Client: The target is a Nudix hydrolase domain-containing protein from Rhizobiaceae.

Target sequence: MSEQFSLLCEMLPQNSARSTTCVQQAGAICFRTSADSLPEVLLVTSRRNGRWGIPKGRIEAGETARAAAAREAMEEAGVRGRVSSDAIGSFVYTKDSIDLSYHLNVHLLEVEEILADFPERQSRRLQWTPLEAAVQEVSEPKLRELLLLLAAENGLCVGFELQAR

Starting minibinder: MLSREEVRRMLERFFREEIEPLLREAEGEEELRRRVREQMEEFMRYVRRQADEGITPEELEQMFQRFLGKLDAIIMWFRFMERWRRRQ

Backbone model:
Amino acid sequence: MSEQFSLLCEMLPQNSARSTTCVQQAGAICFRTSADSLPEVLLVTSRRNGRWGIPKGRIEAGETARAAAAREAMEEAGVRGRVSSDAIGSFVYTKDSIDLSYHLNVHLLEVEEILADFPERQSRRLQWTPLEAAVQEVSEPKLRELLLLLAAENGLCVGFELQAR
Amino acid sequence: MLSREEVRRMLERFFREEIEPLLREAEGEEELRRRVREQMEEFMRYVRRQADEGITPEELEQMFQRFLGKLDAIIMWFRFMERWRRRQ
């Protein structure tokens, strides 16, 4: 994974002094049982383009990825709960900007509390979405692959990742 | 000597036959993590003996560490889905 990331950064058409900028991020796939018994995940809109994704943001100085995932879930979506101590995966993505790459660490968050008021309530749309529909609705292909792993039989997640290099 | 595909199939079978039953037991998460880790270590010792010339020890160790690095999330998700499934 890190070798592929380094290669991607080298292919960016910027001067070499700025070619390897990588923003460390964390985010959470927040999940719950619906009243109709289907597992649901929480999707939020990106402020920039309105596309569906998960709550996420920059890991701050002195903050763990787990803590950042929890903080962003509360700030962007008004949810709190039990956050997995480990990430289920991570991936690099880029925006149209050739100067920035983002390394997103993805945790699970089992929702225990939904807050009516939270910092970004006015700027984010929220949608509780059945897991299988969320696979189709998220815009980032690598996030879609993580959601597919969750939707598959749980016992096979390890096997699929042995081949993902 | 084992190919990558053979290791993958062995791991999938091992997970289904040895790990999933442990995940279904009603134990505390710390004890469950310990037992799953022990089973994975035993499996890895077996695979190392079989994969000496096919997969490098470093590659095998990396696969093992990736699994361990997700174990809490795997347990959390499996138990959530089992609770949901039992309520259906």

Consultant: All structures and binding effects here are inferred by computation, not observed in experiments.

Client: What does tryptophan 77 to histidine do? In binder helix 3, Trp77 contacts the target's Phe31, Leu108, Leu131 and Leu150.

Consultant: Predicted affinity decreases. Histidine keeps a hydrogen bond to the target's Leu150 backbone but rests against only Leu150 and Leu156. A small polar ring probably covers this hydrophobic patch poorly.

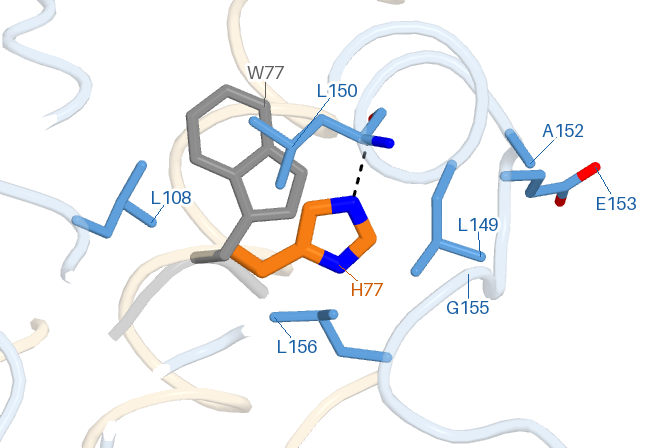
Tryptophan 77 to histidine near target Leu150 and Leu156, with the old side chain gray, the new orange and target residues blue. Here and below, any dashes link polar atoms that lie close in one sampled model; the text goes by what most predictions agree on, which may be fewer bonds.

Client: And lysine 70 to asparagine with alanine 73 to leucine, in helix 3? Both sit by the target's Ile88, Ala73 only grazing it.

Consultant: Predicted binding is greatly reduced. No reliable binding arrangement emerges, so contacts cannot explain why.

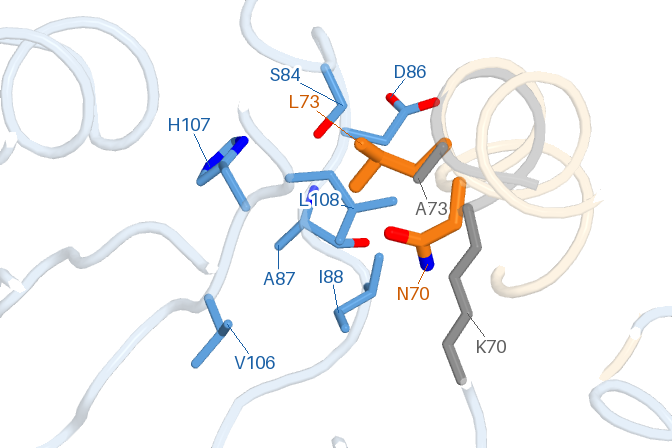
Lysine 70 to asparagine and alanine 73 to leucine, overlaid on the earlier pose near target Asp86 and Ile88.

Client: Phenylalanine 15 to tyrosine with tryptophan 84 to alanine? Phe15, in helix 1, brushes the target's Asn154; Trp84, in helix 3, lies along target residues 37 to 39.

Consultant: This design outperforms in silico and becomes the current lead. The binder shifts, Tyr15 meets the target's Cys157 and Phe160, and Ala84 makes little contact. Either the added packing or the reduced bulk could help.

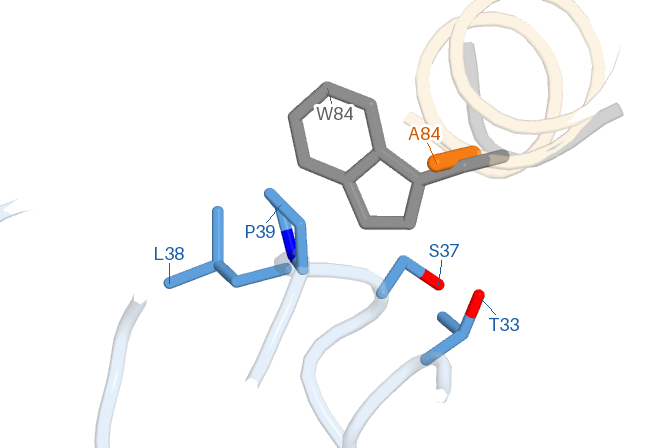
Tryptophan 84 to alanine near target Ser37 and Pro39.

Client: Arginine 66 to lysine with lysine 70 to glutamine? Arg66, in helix 3, touches the target's Met11 and hydrogen-bonds to its Glu10 backbone; Lys70 skims its Asp86 and Ile88.

Consultant: The pair is inferior by the score. Gln70 bonds to the target's Ile88 backbone, but Lys66 finds no stable partner, a loss that may contribute.

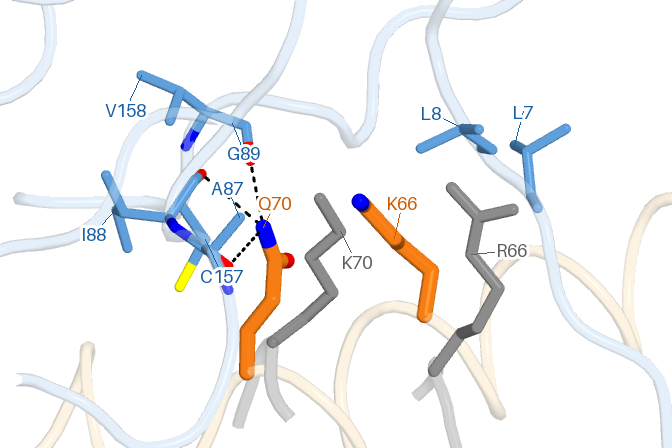
Arginine 66 to lysine and lysine 70 to glutamine, with target Leu7 and Ile88.

Client: Leucine 23 to arginine with methionine 63 to histidine? Leu23, in helix 1, grazes the target's Cys157; Met63, in helix 3, touches its Met11.

Consultant: Predicted binding is essentially unchanged, and the current lead stays. Neither replacement holds a contact, suggesting the old ones are dispensable.

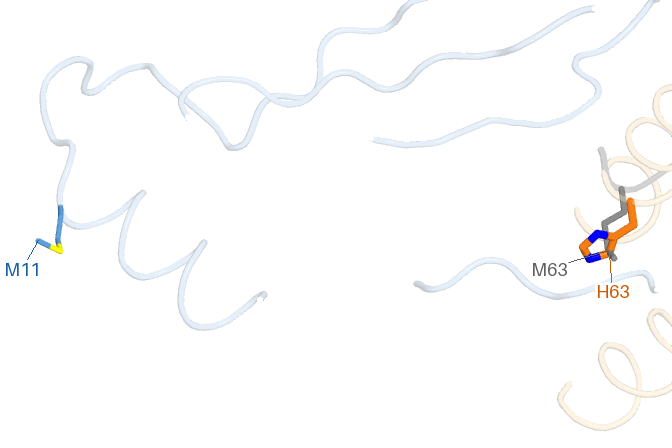
Methionine 63 to histidine near target Met11.

Client: Phenylalanine 67 to tyrosine with phenylalanine 80 to tyrosine, in helix 3? Phe67 meets the target's Phe160; Phe80 covers its Phe31, Arg32, Thr33 and Pro39.

Consultant: These edits are predicted to diminish binding sharply. Both rings keep their partners, and Tyr80 bonds to the target's Arg32 backbone. However, the binder shifts and its Glu29 loses a salt bridge to target Arg82. Either hydroxyl may be hard to accommodate.

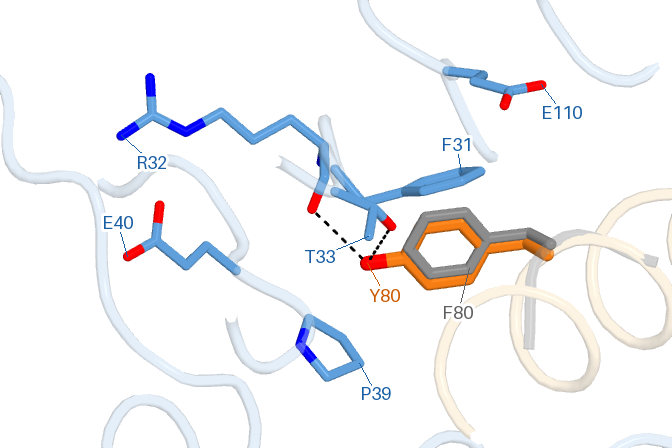
Phenylalanine 80 to tyrosine near target Phe31 and Arg32.

Client: What about methionine 76 to phenylalanine with phenylalanine 80 to tyrosine? Met76, also in helix 3, contacts the target's Phe31, Arg82, Ser84 and Leu108.

Consultant: The design underperforms badly in silico. Phe76 adds the target's Val83, while Tyr80 bonds to its Arg32 and Thr33 but leaves Pro39. Two enlarged side chains may crowd these strands.

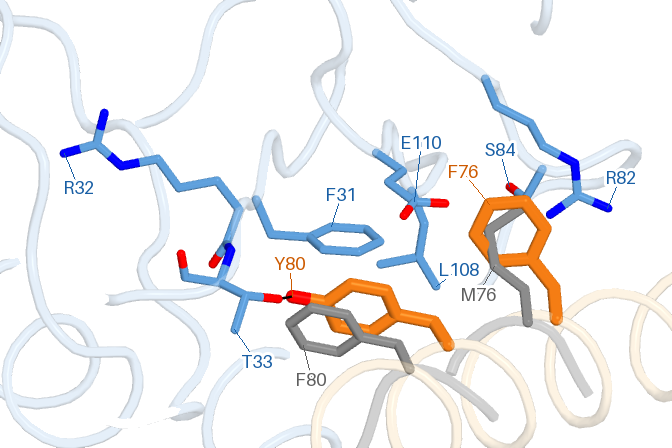
Methionine 76 to phenylalanine and phenylalanine 80 to tyrosine around target Phe31.

Client: And methionine 76 to phenylalanine alone, against those same target residues?

Consultant: Predicted affinity decreases steeply. The ring adds the target's Val83 and Glu110, but binder Phe80 loses target Thr33. Flexible methionine probably fits where a rigid ring cannot settle.

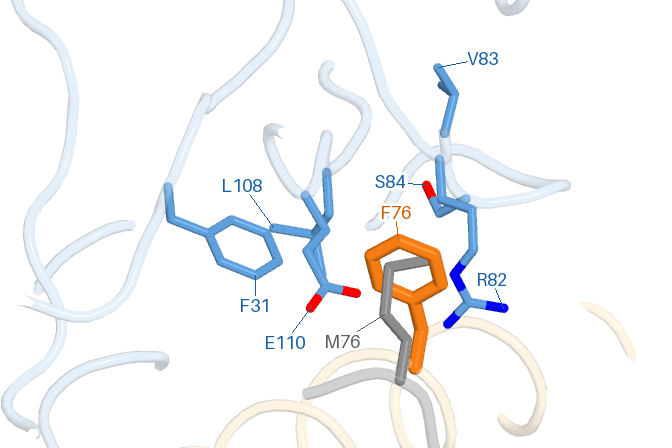
Methionine 76 to phenylalanine near target Arg82 and Leu108.

Client: Lysine 70 to glutamine alone, where lysine skims the target's Glu10, Asp86 and Ile88?

Consultant: Predicted binding is much reduced. Glutamine again bonds to the target's Ile88 backbone, and the binder shifts. Lysine's positive charge may suit the nearby acidic residues despite its light contact.

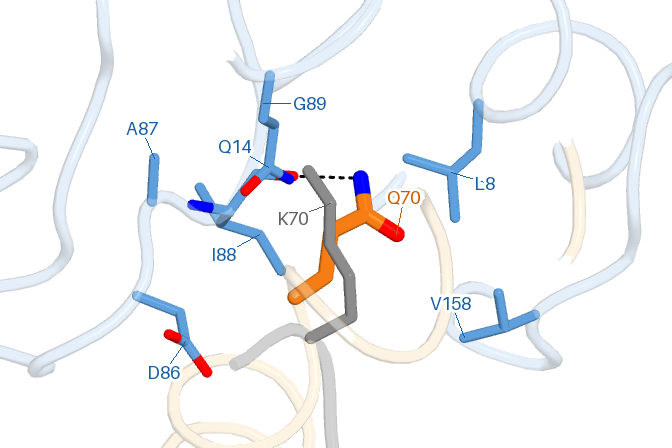
Lysine 70 to glutamine near target Asp86 and Ile88.

Client: Tyrosine 15 to phenylalanine with alanine 84 to glutamine? Tyr15 meets the target's Cys157 and Phe160; Ala84 brushes its Thr33 and Ser37.

Consultant: This underperforms the current lead in silico. Gln84 bonds to the target's Thr33, while Phe15 loses its Phe160. Lost aromatic packing or added bulk could be responsible.

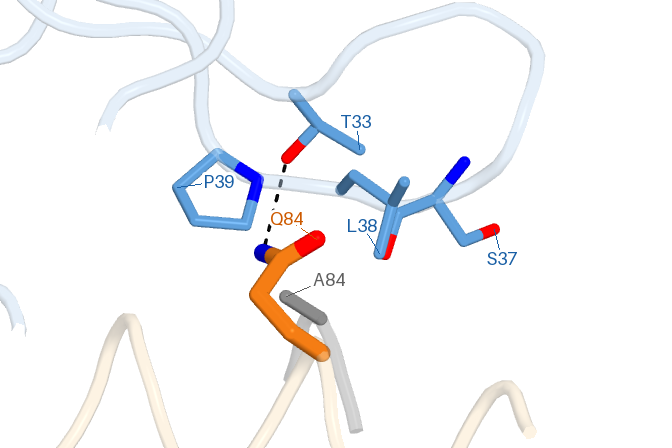
Alanine 84 to glutamine near target Thr33 and Ser37.

Client: Phenylalanine 80 to valine, where the ring spans the target's Phe31, Arg32, Thr33 and Pro39?

Consultant: Predicted affinity decreases. Valine reaches only Phe31 and Pro39 on the target, so it is probably too short to cover the site.

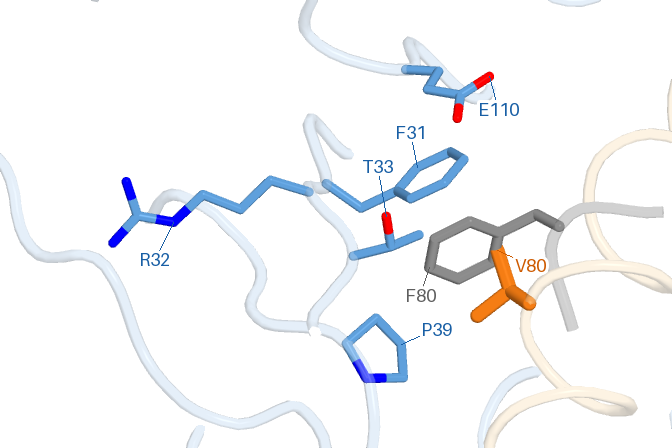
Phenylalanine 80 to valine near target Phe31 and Pro39.

Client: Isoleucine 74 to valine? In helix 3, Ile74 touches Leu156 and Phe160 of a target loop.

Consultant: Predicted binding is about level, so isoleucine stays. Valine meets the target's Leu156, Cys157 and Val158, apparently trading one hydrophobic fit for another.

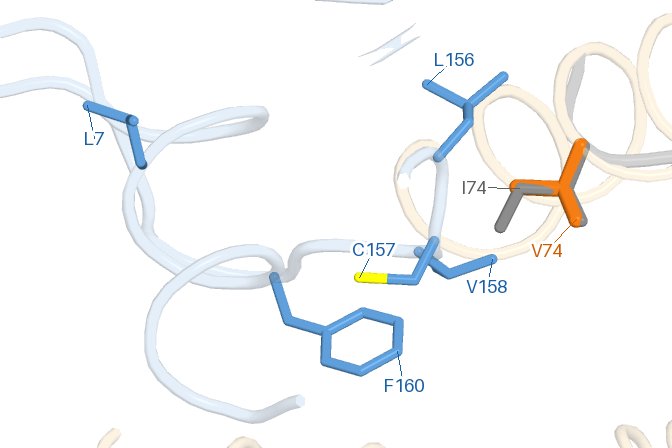
Isoleucine 74 to valine near target Leu156 and Val158.

Client: And isoleucine 74 to leucine, at that same loop?

Consultant: Predicted binding is improved, making this the current lead. Leucine touches the target's Cys157, and binder Arg35 gains hydrogen bonds to target Asn154 and the Leu156 backbone. Leucine's different branching may seat the loop better.

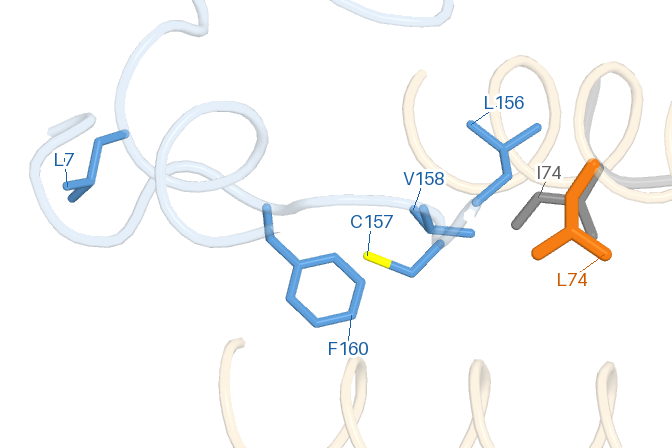
Isoleucine 74 to leucine near target Leu156 and Cys157.

Client: Arginine 8 to leucine with methionine 76 to phenylalanine? Arg8, in helix 1, has no lasting target partner; Met76 keeps its earlier ones.

Consultant: The design is far inferior by the score. Leu8 stays unengaged, while Phe76 swaps the target's Ser84 for Val83 and Glu110. The ring is the likelier cause, given its earlier effect.

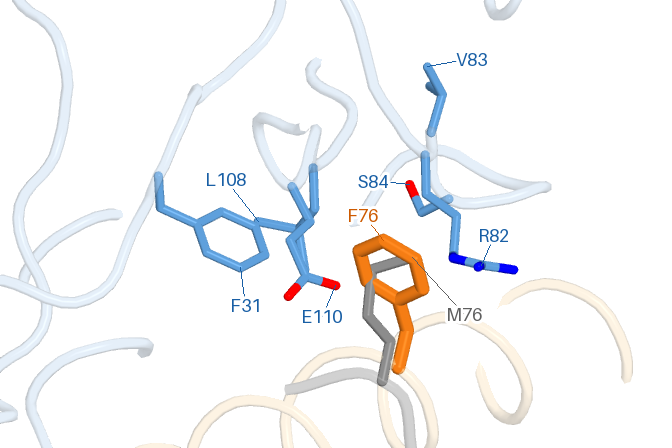
Methionine 76 to phenylalanine near target Val83 and Glu110.

Client: Methionine 76 to phenylalanine alone on this lead, still against the target's Phe31, Arg82, Ser84 and Leu108?

Consultant: It is predicted to diminish binding greatly, even without Leu8. The ring trades the target's Ser84 for Glu110, and poor shape fit remains plausible.

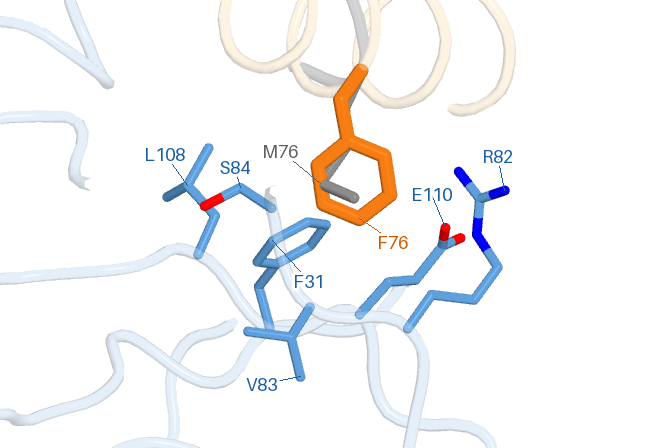
Methionine 76 to phenylalanine near target Ser84 and Glu110.

Client: Arginine 8 to leucine with tryptophan 77 to phenylalanine? Arg8 is unengaged; Trp77 contacts the target's Phe31, Leu108, Leu131, Leu150 and Leu156.

Consultant: Predicted affinity decreases sharply. Leu8 gains nothing. Phe77 loses the target's Leu131, Leu156 and the Leu150 backbone bond, while binder Arg35 loses its loop bonds. Those losses may matter, but neither edit is isolated.

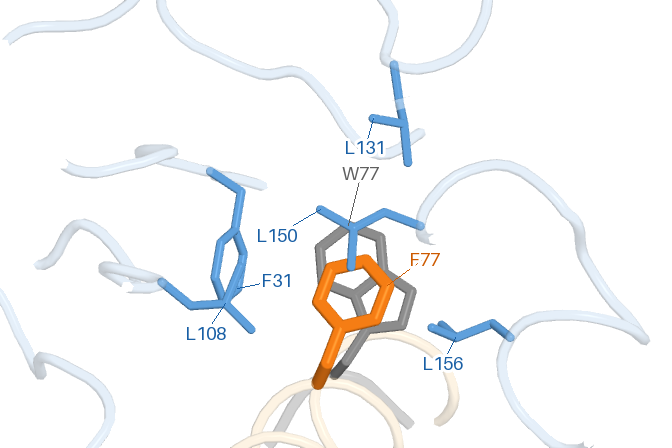
Tryptophan 77 to phenylalanine near target Leu131 and Leu150.

Client: Aspartate 72 to asparagine with tryptophan 77 to phenylalanine? Trp77 sits as before; Asp72, in helix 3, forms a salt bridge with the target's Arg82 and bonds to its Ser85.

Consultant: The pair is superior by the score and is kept. Asn72 bonds to the target's Asp86, and Phe77 contacts its Phe31, Leu131 and Leu150. The binder shifts, bringing its Ala73 against target Ile88 and Leu108. Removing a negative charge near Asp86 may allow this fit, though neither edit earns credit alone.

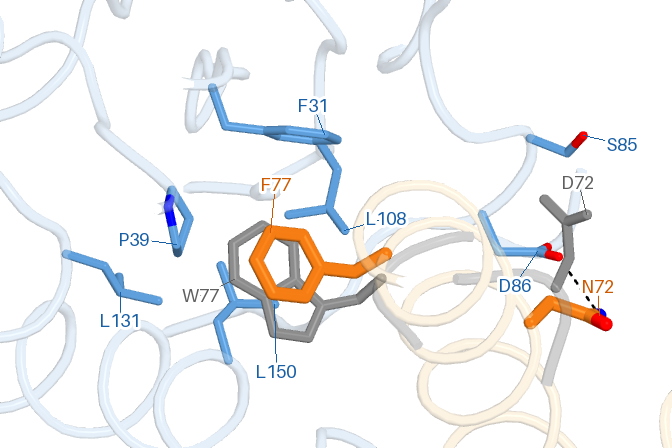
Aspartate 72 to asparagine and tryptophan 77 to phenylalanine, with target Asp86, Phe31 and Leu150.

Client: Which design is best overall?

Consultant: That one, carrying Tyr15, Asn72, Leu74, Phe77 and Ala84. It far outperforms the start in silico, with a confidently predicted interface.

Final sequence: MLSREEVRRMLERFYREEIEPLLREAEGEEELRRRVREQMEEFMRYVRRQADEGITPEELEQMFQRFLGKLNALIMFFRFMERARRRQ

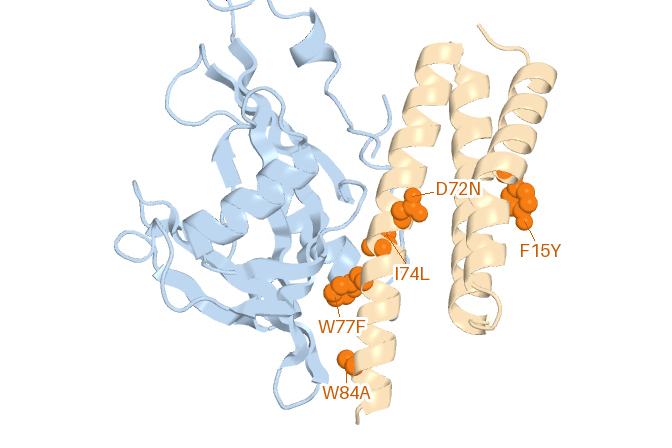
The final complex, with the target pale blue, the binder pale orange and side chains changed from the start as orange spheres.

Client: What does this target want from a binder?

Consultant: The predictions favor hydrophobic side chains along helix 3: flexible methionine at 76, phenylalanine at 80 over the target's Phe31, and a nonpolar ring at 77 against its Leu131 and Leu150. Phenylalanine serves at 77 when paired with Asn72.

They also favor Lys70 and Leu74 beside the target's Ile88 and Val158. Binder Arg35, Gln39, Phe43 and Tyr46 in helix 2, with Phe67 and Leu71, hold the target loop around Leu156 to Phe160. Tyr15 and Ala84 are supported only as a pair.

The binder should avoid Phe76, Gln70, His77 and Val80, while Tyr80 and Leu73 are suspect only from paired edits. Extra contacts or hydrogen bonds alone do not ensure stronger predicted binding.